# A minibinder against nucleoside 2-deoxyribosyltransferase

The surface covered by this binder lay on nucleoside 2-deoxyribosyltransferase from Pseudomonadota. It spanned helices, strands and loops, mixing aromatic side chains with acidic ones. Every structure and binding effect described here came from computation, and none was measured in a laboratory.

Target sequence: MSEQQRKPVVFIAGPMTGYHNFNREEFNAEARILEDRGFTVLNPAILPDGLRHDQYLQITLAMLAQADAVFLLNGWENSVGATREFDRADELGLLFLYQDWESVSIAVLRKRNPVVEVNHA

Starting binder, 87 residues: MTPEEFLELARRRGASEELERFREAADYALNSPDATYSDQAYVYDELERVYEALAASLGGEERKAARRASFMLAGLIGRRFKRRRRQ

Backbone model:
């Protein structure tokens, strides 16, 4: 046995504030796709309403710290929260994936993180 | 920092060889009828090399801004690839 069996962990980052239903539909749709492709997904859209913005950020930055990669939704660059998460992911050396080129992003993730190919062995 | 500013900064700060390779890879992947998904993936590898070469001379907030700009550029390129593949 030469490969780890743990699925790679992907955190989804993207805009929430100012979007319809806090953009939960988009987060949930991408989470489903990533799960189907063999990743463990940390999806901030599961968090309940009613927290302060700083409480949400503390939670999502903690989720991010457990990830191997960050999946960027379209519009992330215009979101203060997602930009904070982007900067933190870069500090941590996480792999970045981008929504508009998902299939290429997944191939790059699998090339750069051999653990992703456990199901392949 | 905008994608355009990122490219100009890379040219000025000694990443011009990396930038030339990136431009050649992108031209091939976007314009060649023979281009494949591997050629598209290679464009992103070359963009990463541009960023790494530039980032060696940057610190703090400028490095973070350049990193974000490189991913904005990747998104613009990805939309171009998506458009091409629909045909």
């Amino acid at each position: 046995m030469s490969e780890q069996q743990r699925k790679p962990v992907v955190f989804i980052a993207g805009p929430m504030t100012g979007y319809h239903n806090f953009n939960r539909e988009e987060f949930n749709a991408e989470a489903r796709i990533l799960e189907d492709r063999g990743f463990t997904v940390l999806n901030p859209a599961i968090l309940p309403d009613g927290l302060r913005h700083d409480q949400y950020l503390q939670i999502t930055l903690a989720m991010l710290a457990q990830a191997d990669a960050v999946f960027l939704l379209n519009g992330w660059e215009n979101s203060v929260g997602a930009t904070r998460e982007f900067d933190r992911a870069d500090e941590l050396g996480l792999l970045f994936l981008y929504q508009d080129w998902e299939s290429v992003s997944i191939a790059v993730l699998r090339k750069r993180n051999p653990v992703v190919e456990v199901n392949h062995a | 920092m905008t994608p355009e500013e990122f490219l100009e900064l890379a040219r000025r700060r000694g990443a011009s060889e990396e930038l030339e390779r990136f431009r050649e890879a992108a031209d091939y992947a976007l314009n060649s009828p023979d281009a494949t998904y591997s050629d598209q993936a290679y464009v992103y590898d070359e963009l990463e090399r541009v960023y790494e070469a530039l980032a060696a001379s940057l610190g703090g907030e400028e490095r973070k801004a350049a990193r974000r700009a490189s991913f904005m550029l990747a998104g613009l390129i990805g939309r171009r690839f998506k458009r091409r593949r629909r045909q």

Binder helix 4 made most of the initial contacts, with help from helix 3. All substitutions were in the binder, and each mutant was built from and compared with the incumbent, the leading design at that point.

## 1. G75E and K82V

With G75E and K82V, predicted binding was reduced, and the mutant could not be placed reliably. In helix 4, G75 had grazed the target's D100 and W101, while K82 formed a salt bridge with D100. Adding an acid nearby while removing that bridge may have been unfavorable.

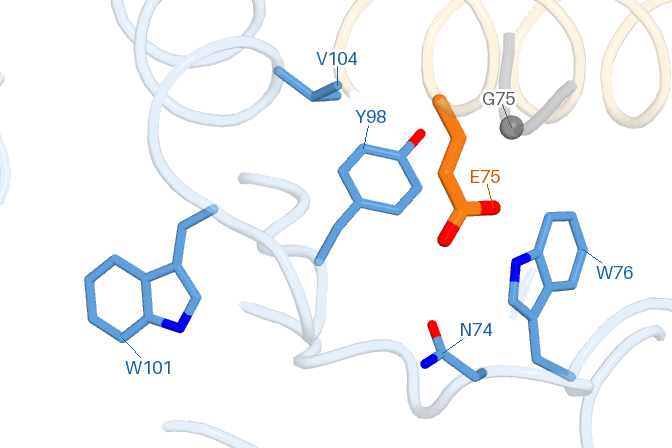
G75E near target Y98 and W101, with the old side chain gray, the new one orange and target residues blue. In every panel, a dashed line is a polar contact in that particular model; some don't hold up in repeat predictions, and the text doesn't count them.

## 2. D45Q, K64R and R68V

D45Q, K64R and R68V together scored far below the incumbent, leaving the binding mode uncertain. The original residues had formed salt bridges with target R112, E91 and D87, respectively. R68 had also lain against target W76, T83 and F86, a reach that valine lacks.

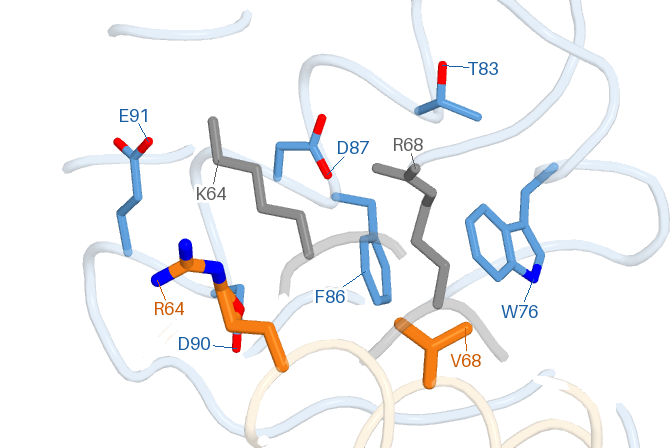
R68V and K64R with target W76, F86, D87 and E91.

## 3. F71W and M72W

The pair F71W and M72W was predicted to destabilize the complex, and no dependable pose emerged. F71 had sat against the target's W76, F86 and F96, and M72 against W76 and E77. Adjacent tryptophans may have crowded this patch.

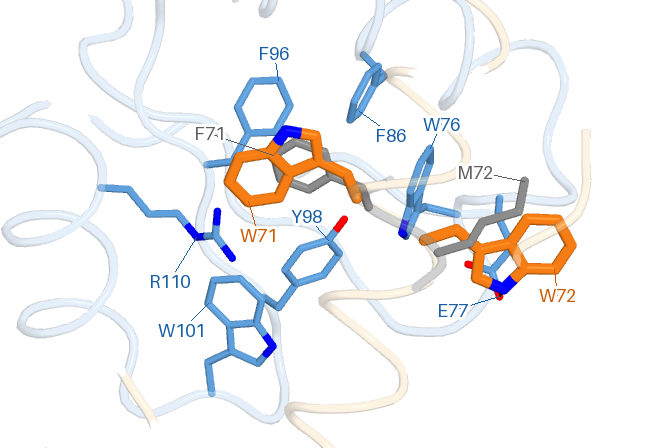
F71W and M72W with target W76, E77, F86 and F96.

## 4. R11K and G60E

R11K and G60E left predicted binding essentially unchanged, so the starting design remained the incumbent. Neither position, in helix 1 and a loop respectively, touched the target consistently before or after.

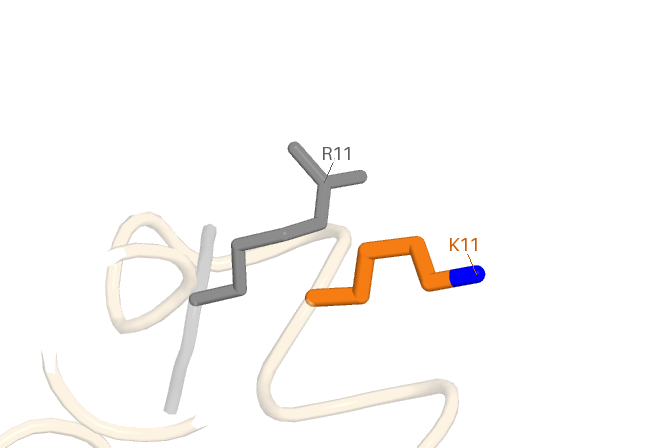
R11K, with no target residue near enough to draw.

## 5. A29L and M72V

A29L with M72V improved predicted binding and became the incumbent. The smaller V72 kept methionine's contacts with target W76 and E77, and the binder's F71 gained a backbone hydrogen bond to target Y98. L29, in helix 2, made no lasting contact, and neither substitution could be credited alone.

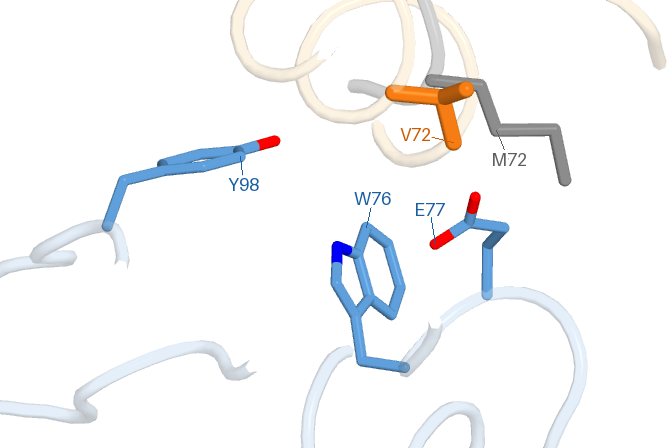
M72V with target W76, E77 and Y98.

## 6. Y44L and F71I

Y44L and F71I were expected to enhance affinity, and both were carried forward. In helix 3, Y44 had by now only brushed target V108, whereas L44 settled against target W101, as did the binder's Q40. I71 retained contact with target W76, F86, F96 and Y98, though the backbone hydrogen bond disappeared. Compact aliphatic side chains apparently suited these aromatic surfaces.

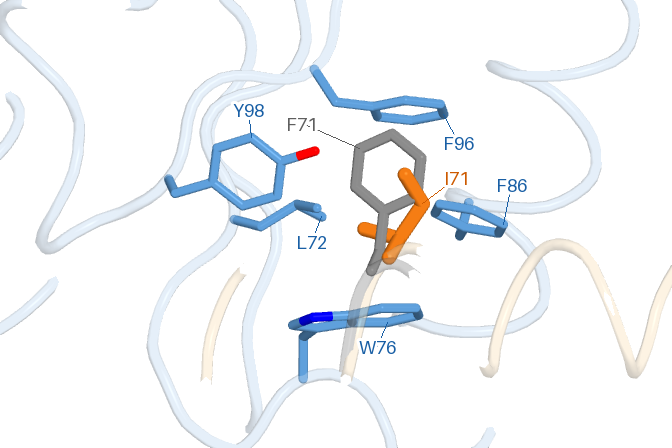
F71I with target W76, F86, F96 and Y98.

## 7. Q40L and G75E

Q40L plus G75E sharply reduced predicted binding, and the mutant's position became uncertain. Q40 had rested against target W101 and V104, and G75 had skimmed Y98 and W101. Lost polarity at 40 or added bulk and charge at 75 could have been responsible.

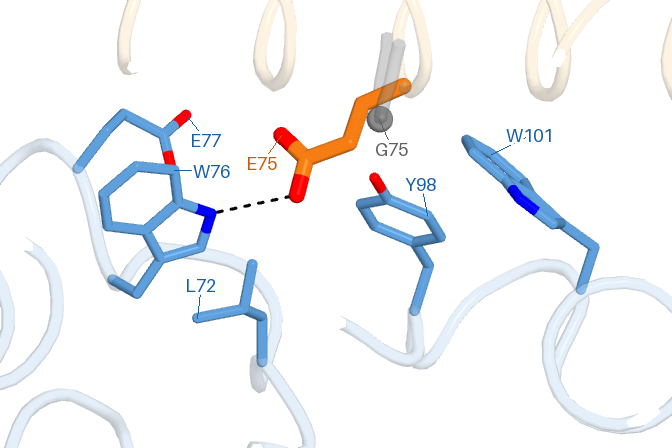
G75E with target W76, E77, Y98 and W101.

## 8. L44I and V72I

The conservative pair L44I and V72I scored below the incumbent. I44 still met target W101, and I72 still met W76 and E77. Salt bridges even appeared, from binder D45 and E48 to target R112 and from binder R79 to target D100, so the contacts did not explain the decline.

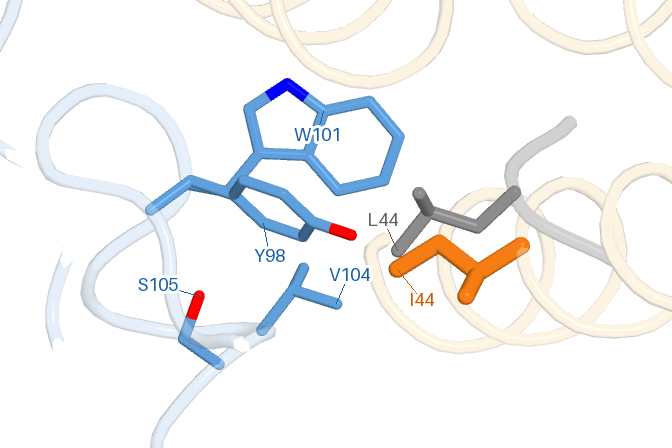
L44I with target Y98, W101 and V104.

## 9. L19A, Y37L and R83E

L19A, Y37L and R83E were predicted to stabilize the complex greatly, and this mutant became the incumbent. In helix 3, L37 kept tyrosine's contact with target V104 and added S103. Target W101 gained contacts from binder L29 and V43 and a hydrogen bond from Q40, suggesting a snugger seat for its ring. Positions 19 and 83 stayed clear of the target, but indirect contributions could not be excluded.

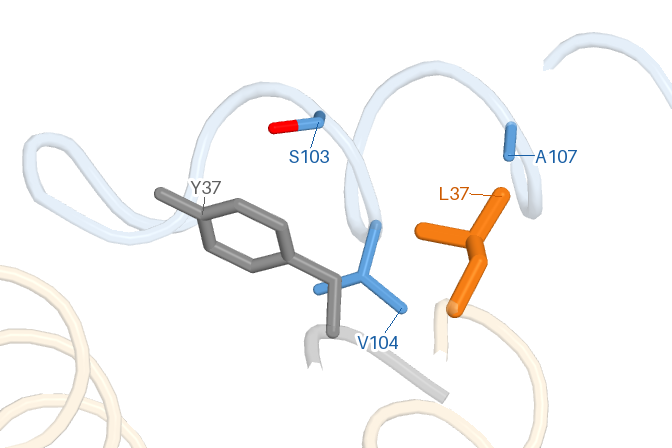
Y37L with target S103, V104 and A107.

## 10. E46R, G60E and K82V

Predicted binding fell with E46R, G60E and K82V. Positions 46 and 60 stayed off the interface, while V82 touched target D100 without lysine's salt bridge, a plausible cost. The binder also shifted: L37 and Q40 left target V104 for I106, and Q40 lost its hydrogen bond to target W101.

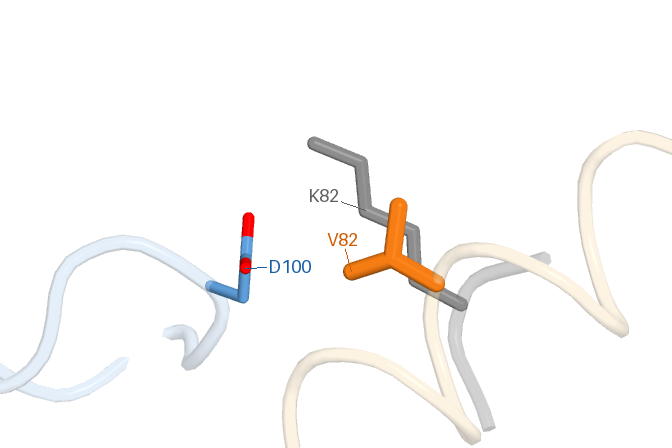
K82V with target D100.

## 11. Q40L and L44Y

Q40L with L44Y was expected to reduce affinity substantially. Leucine could not reproduce Q40's hydrogen bond to target W101 and moved to E102 and I106. The larger Y44 also left W101, hydrogen-bonding to target D100. In the shifted pose, binder L29, V43 and I77 all lost W101, so dismantling its enclosure was the likely cause.

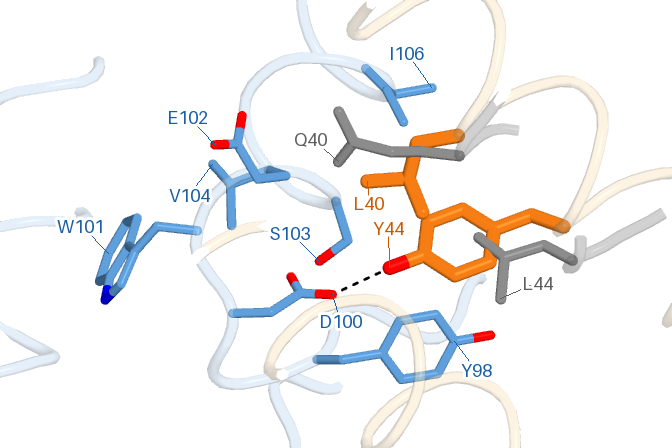
L44Y and Q40L with target D100, W101, E102 and I106.

## 12. E46R, G75E and K82V

The mutant carrying E46R, G75E and K82V scored below the incumbent. R46 made no persistent contact. E75 hydrogen-bonded to target W76 but lay near the like-charged E77, and binder V72 lost its contact with W76. V82 again gave up the salt bridge to target D100. Both charge changes seemed ill suited to this acidic surface.

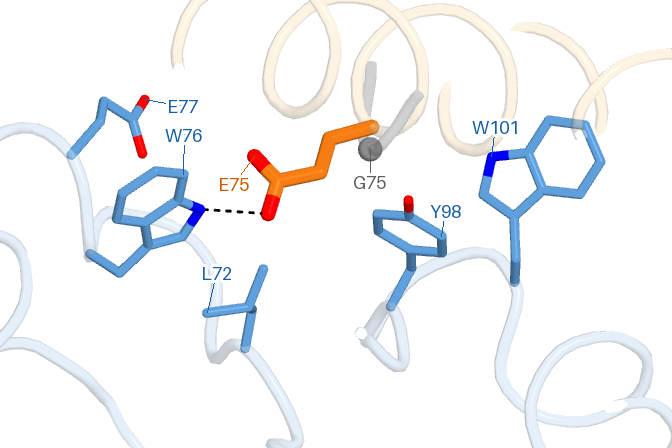
G75E with target W76, E77 and Y98.

## 13. S38D, G75E and R86S

S38D, G75E and R86S reduced predicted binding. Positions 38 and 86 remained away from the target. E75 again bonded to target W76 close to E77, and binder V72 again lost W76. With K82 retained this time, suspicion of the glutamate grew, although it was never tested alone.

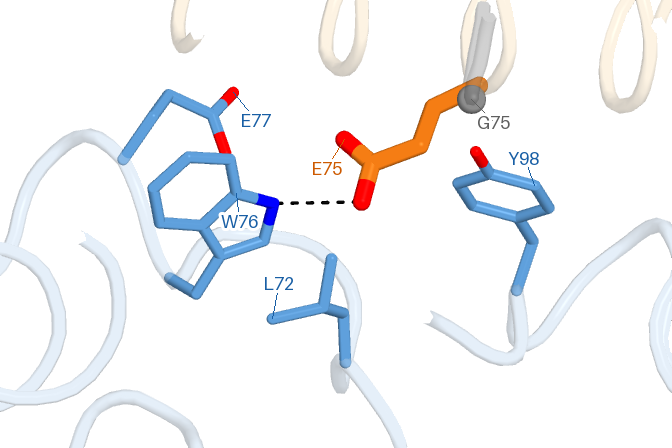
G75E with target L72, W76, E77 and Y98.

## 14. L29A and I71L

L29A and I71L were predicted to destabilize the complex markedly. L71 touched the same aromatic residues as isoleucine, but A29 no longer reached target W101. Binder Q40 also lost W101, and L37 lost target V104. L29 may have braced this region, though altered shape at 71 could also have mattered.

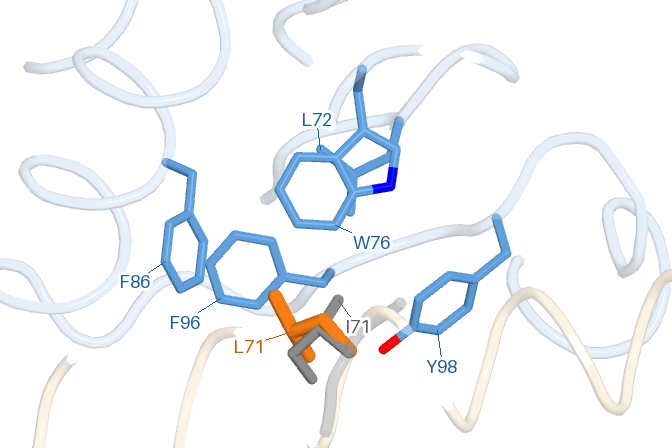
I71L with target W76, F86, F96 and Y98.

## 15. L37F and R67H

With L37F and R67H, predicted binding was about the same, and the incumbent stayed. F37 added target A107 to its contacts with S103 and V104. H67 replaced arginine's salt bridge to target D90 with a hydrogen bond and lost F86, while binder Q40 disengaged from target W101. Gains and losses may have balanced.

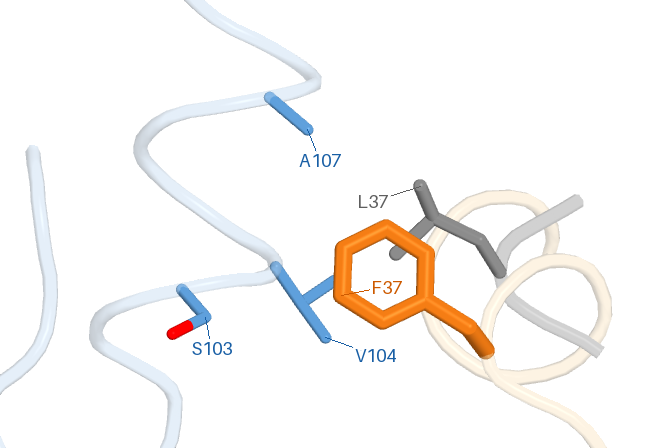
L37F with target S103, V104 and A107.

## 16. V72M and R79M

V72M combined with R79M scored far below the incumbent. M72 kept target W76 but lost E77. In helix 4, R79 had hydrogen-bonded to target N74 and formed a salt bridge with D100, which the neutral M79 merely grazed. Losing that polar anchor probably contributed.

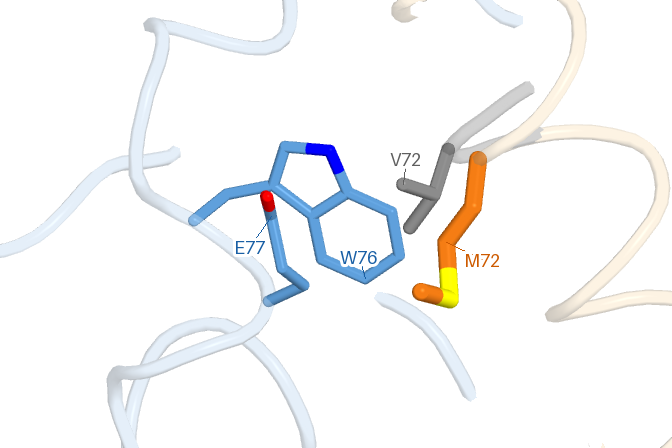
V72M with target W76 and E77.

## 17. R67K and A74I

A large drop in affinity was predicted for R67K and A74I. K67 still touched target F86 and D90, but without the salt bridge. I74 added target W101 to alanine's contact with Y98, yet binder L44 lost target V104 and I71 lost F96. Because trial 15 had tolerated losing the same bridge, crowding at 74 seemed the likelier cause.

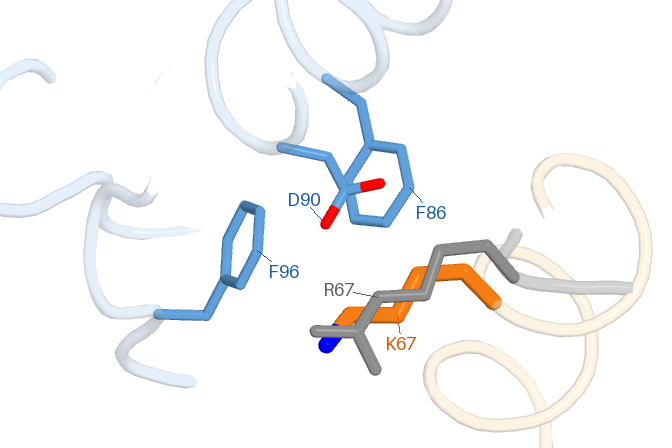
R67K with target F86, D90 and F96.

## 18. L37I and G75P

L37I and G75P lowered predicted binding. I37 lost target S103 and only skimmed V104 and A107. P75 pressed against target Y98, but proline may have distorted helix 4: binder R79 lost its hydrogen bond to target N74, and both R79 and K82 lost close packing with target D100.

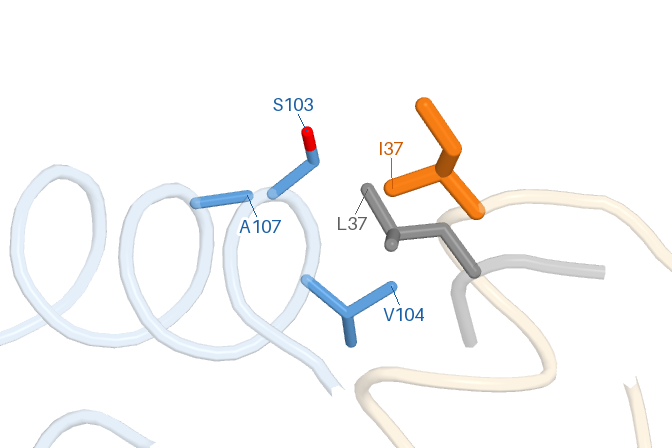
L37I with target S103, V104 and A107.

## 19. R67N and R68I

R67N with R68I scored far below the incumbent and gave no trustworthy pose. Both arginines had lain against target F86 while pairing with D90 and D87, respectively. The shorter, neutral replacements could form neither salt bridge, which probably loosened helix 4.

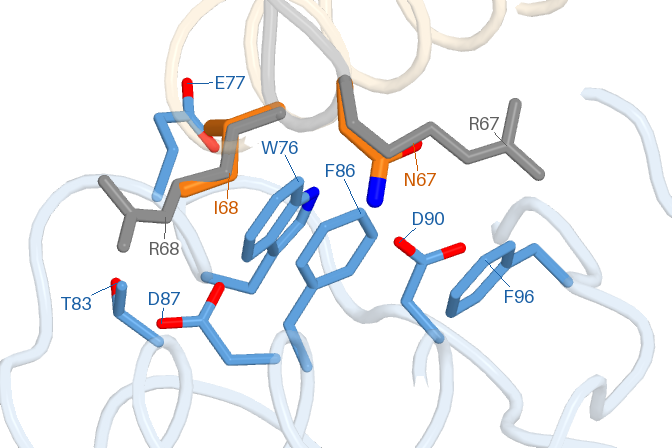
R68I and R67N, laid onto the earlier design's pose, with target W76, F86, D87 and D90.

## The final design and what the target wanted

The mutant from trial 9 was the best overall, with a confidently modelled interface and predicted binding far above the start. It carried L19A, A29L, Y37L, Y44L, F71I, M72V and R83E.

Final sequence: MTPEEFLELARRRGASEEAERFREAADYLLNSPDATLSDQAYVLDELERVYEALAASLGGEERKAARRASIVLAGLIGRRFKERRRQ

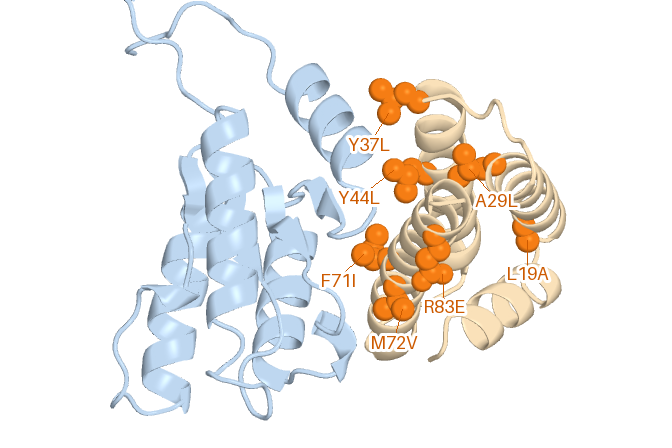
The final complex, with the target pale blue, the binder pale orange and side chains differing from the start as orange spheres.

The predictions favored a hydrophobic center with positive charges around it, although substitutions always came in groups, so individual preferences remained inferences. Target W101 was best enclosed by binder L29, V43, L44 and I77, with a hydrogen bond from Q40. Binder I71 covered target W76, F86, F96 and Y98, with compact V72 alongside. Leucine at 37 suited target S103 and V104, and phenylalanine was tolerated there in combination with H67.

At the edges, the predictions favored long, basic side chains: binder R68 for target D87, R79 and K82 for target D100, and, less strictly, R67 for target D90. They favored keeping binder A74 and G75 small, and avoiding glutamate or proline at 75, paired tryptophans at 71 and 72, and changes that stripped W101 of its hydrophobic neighbors.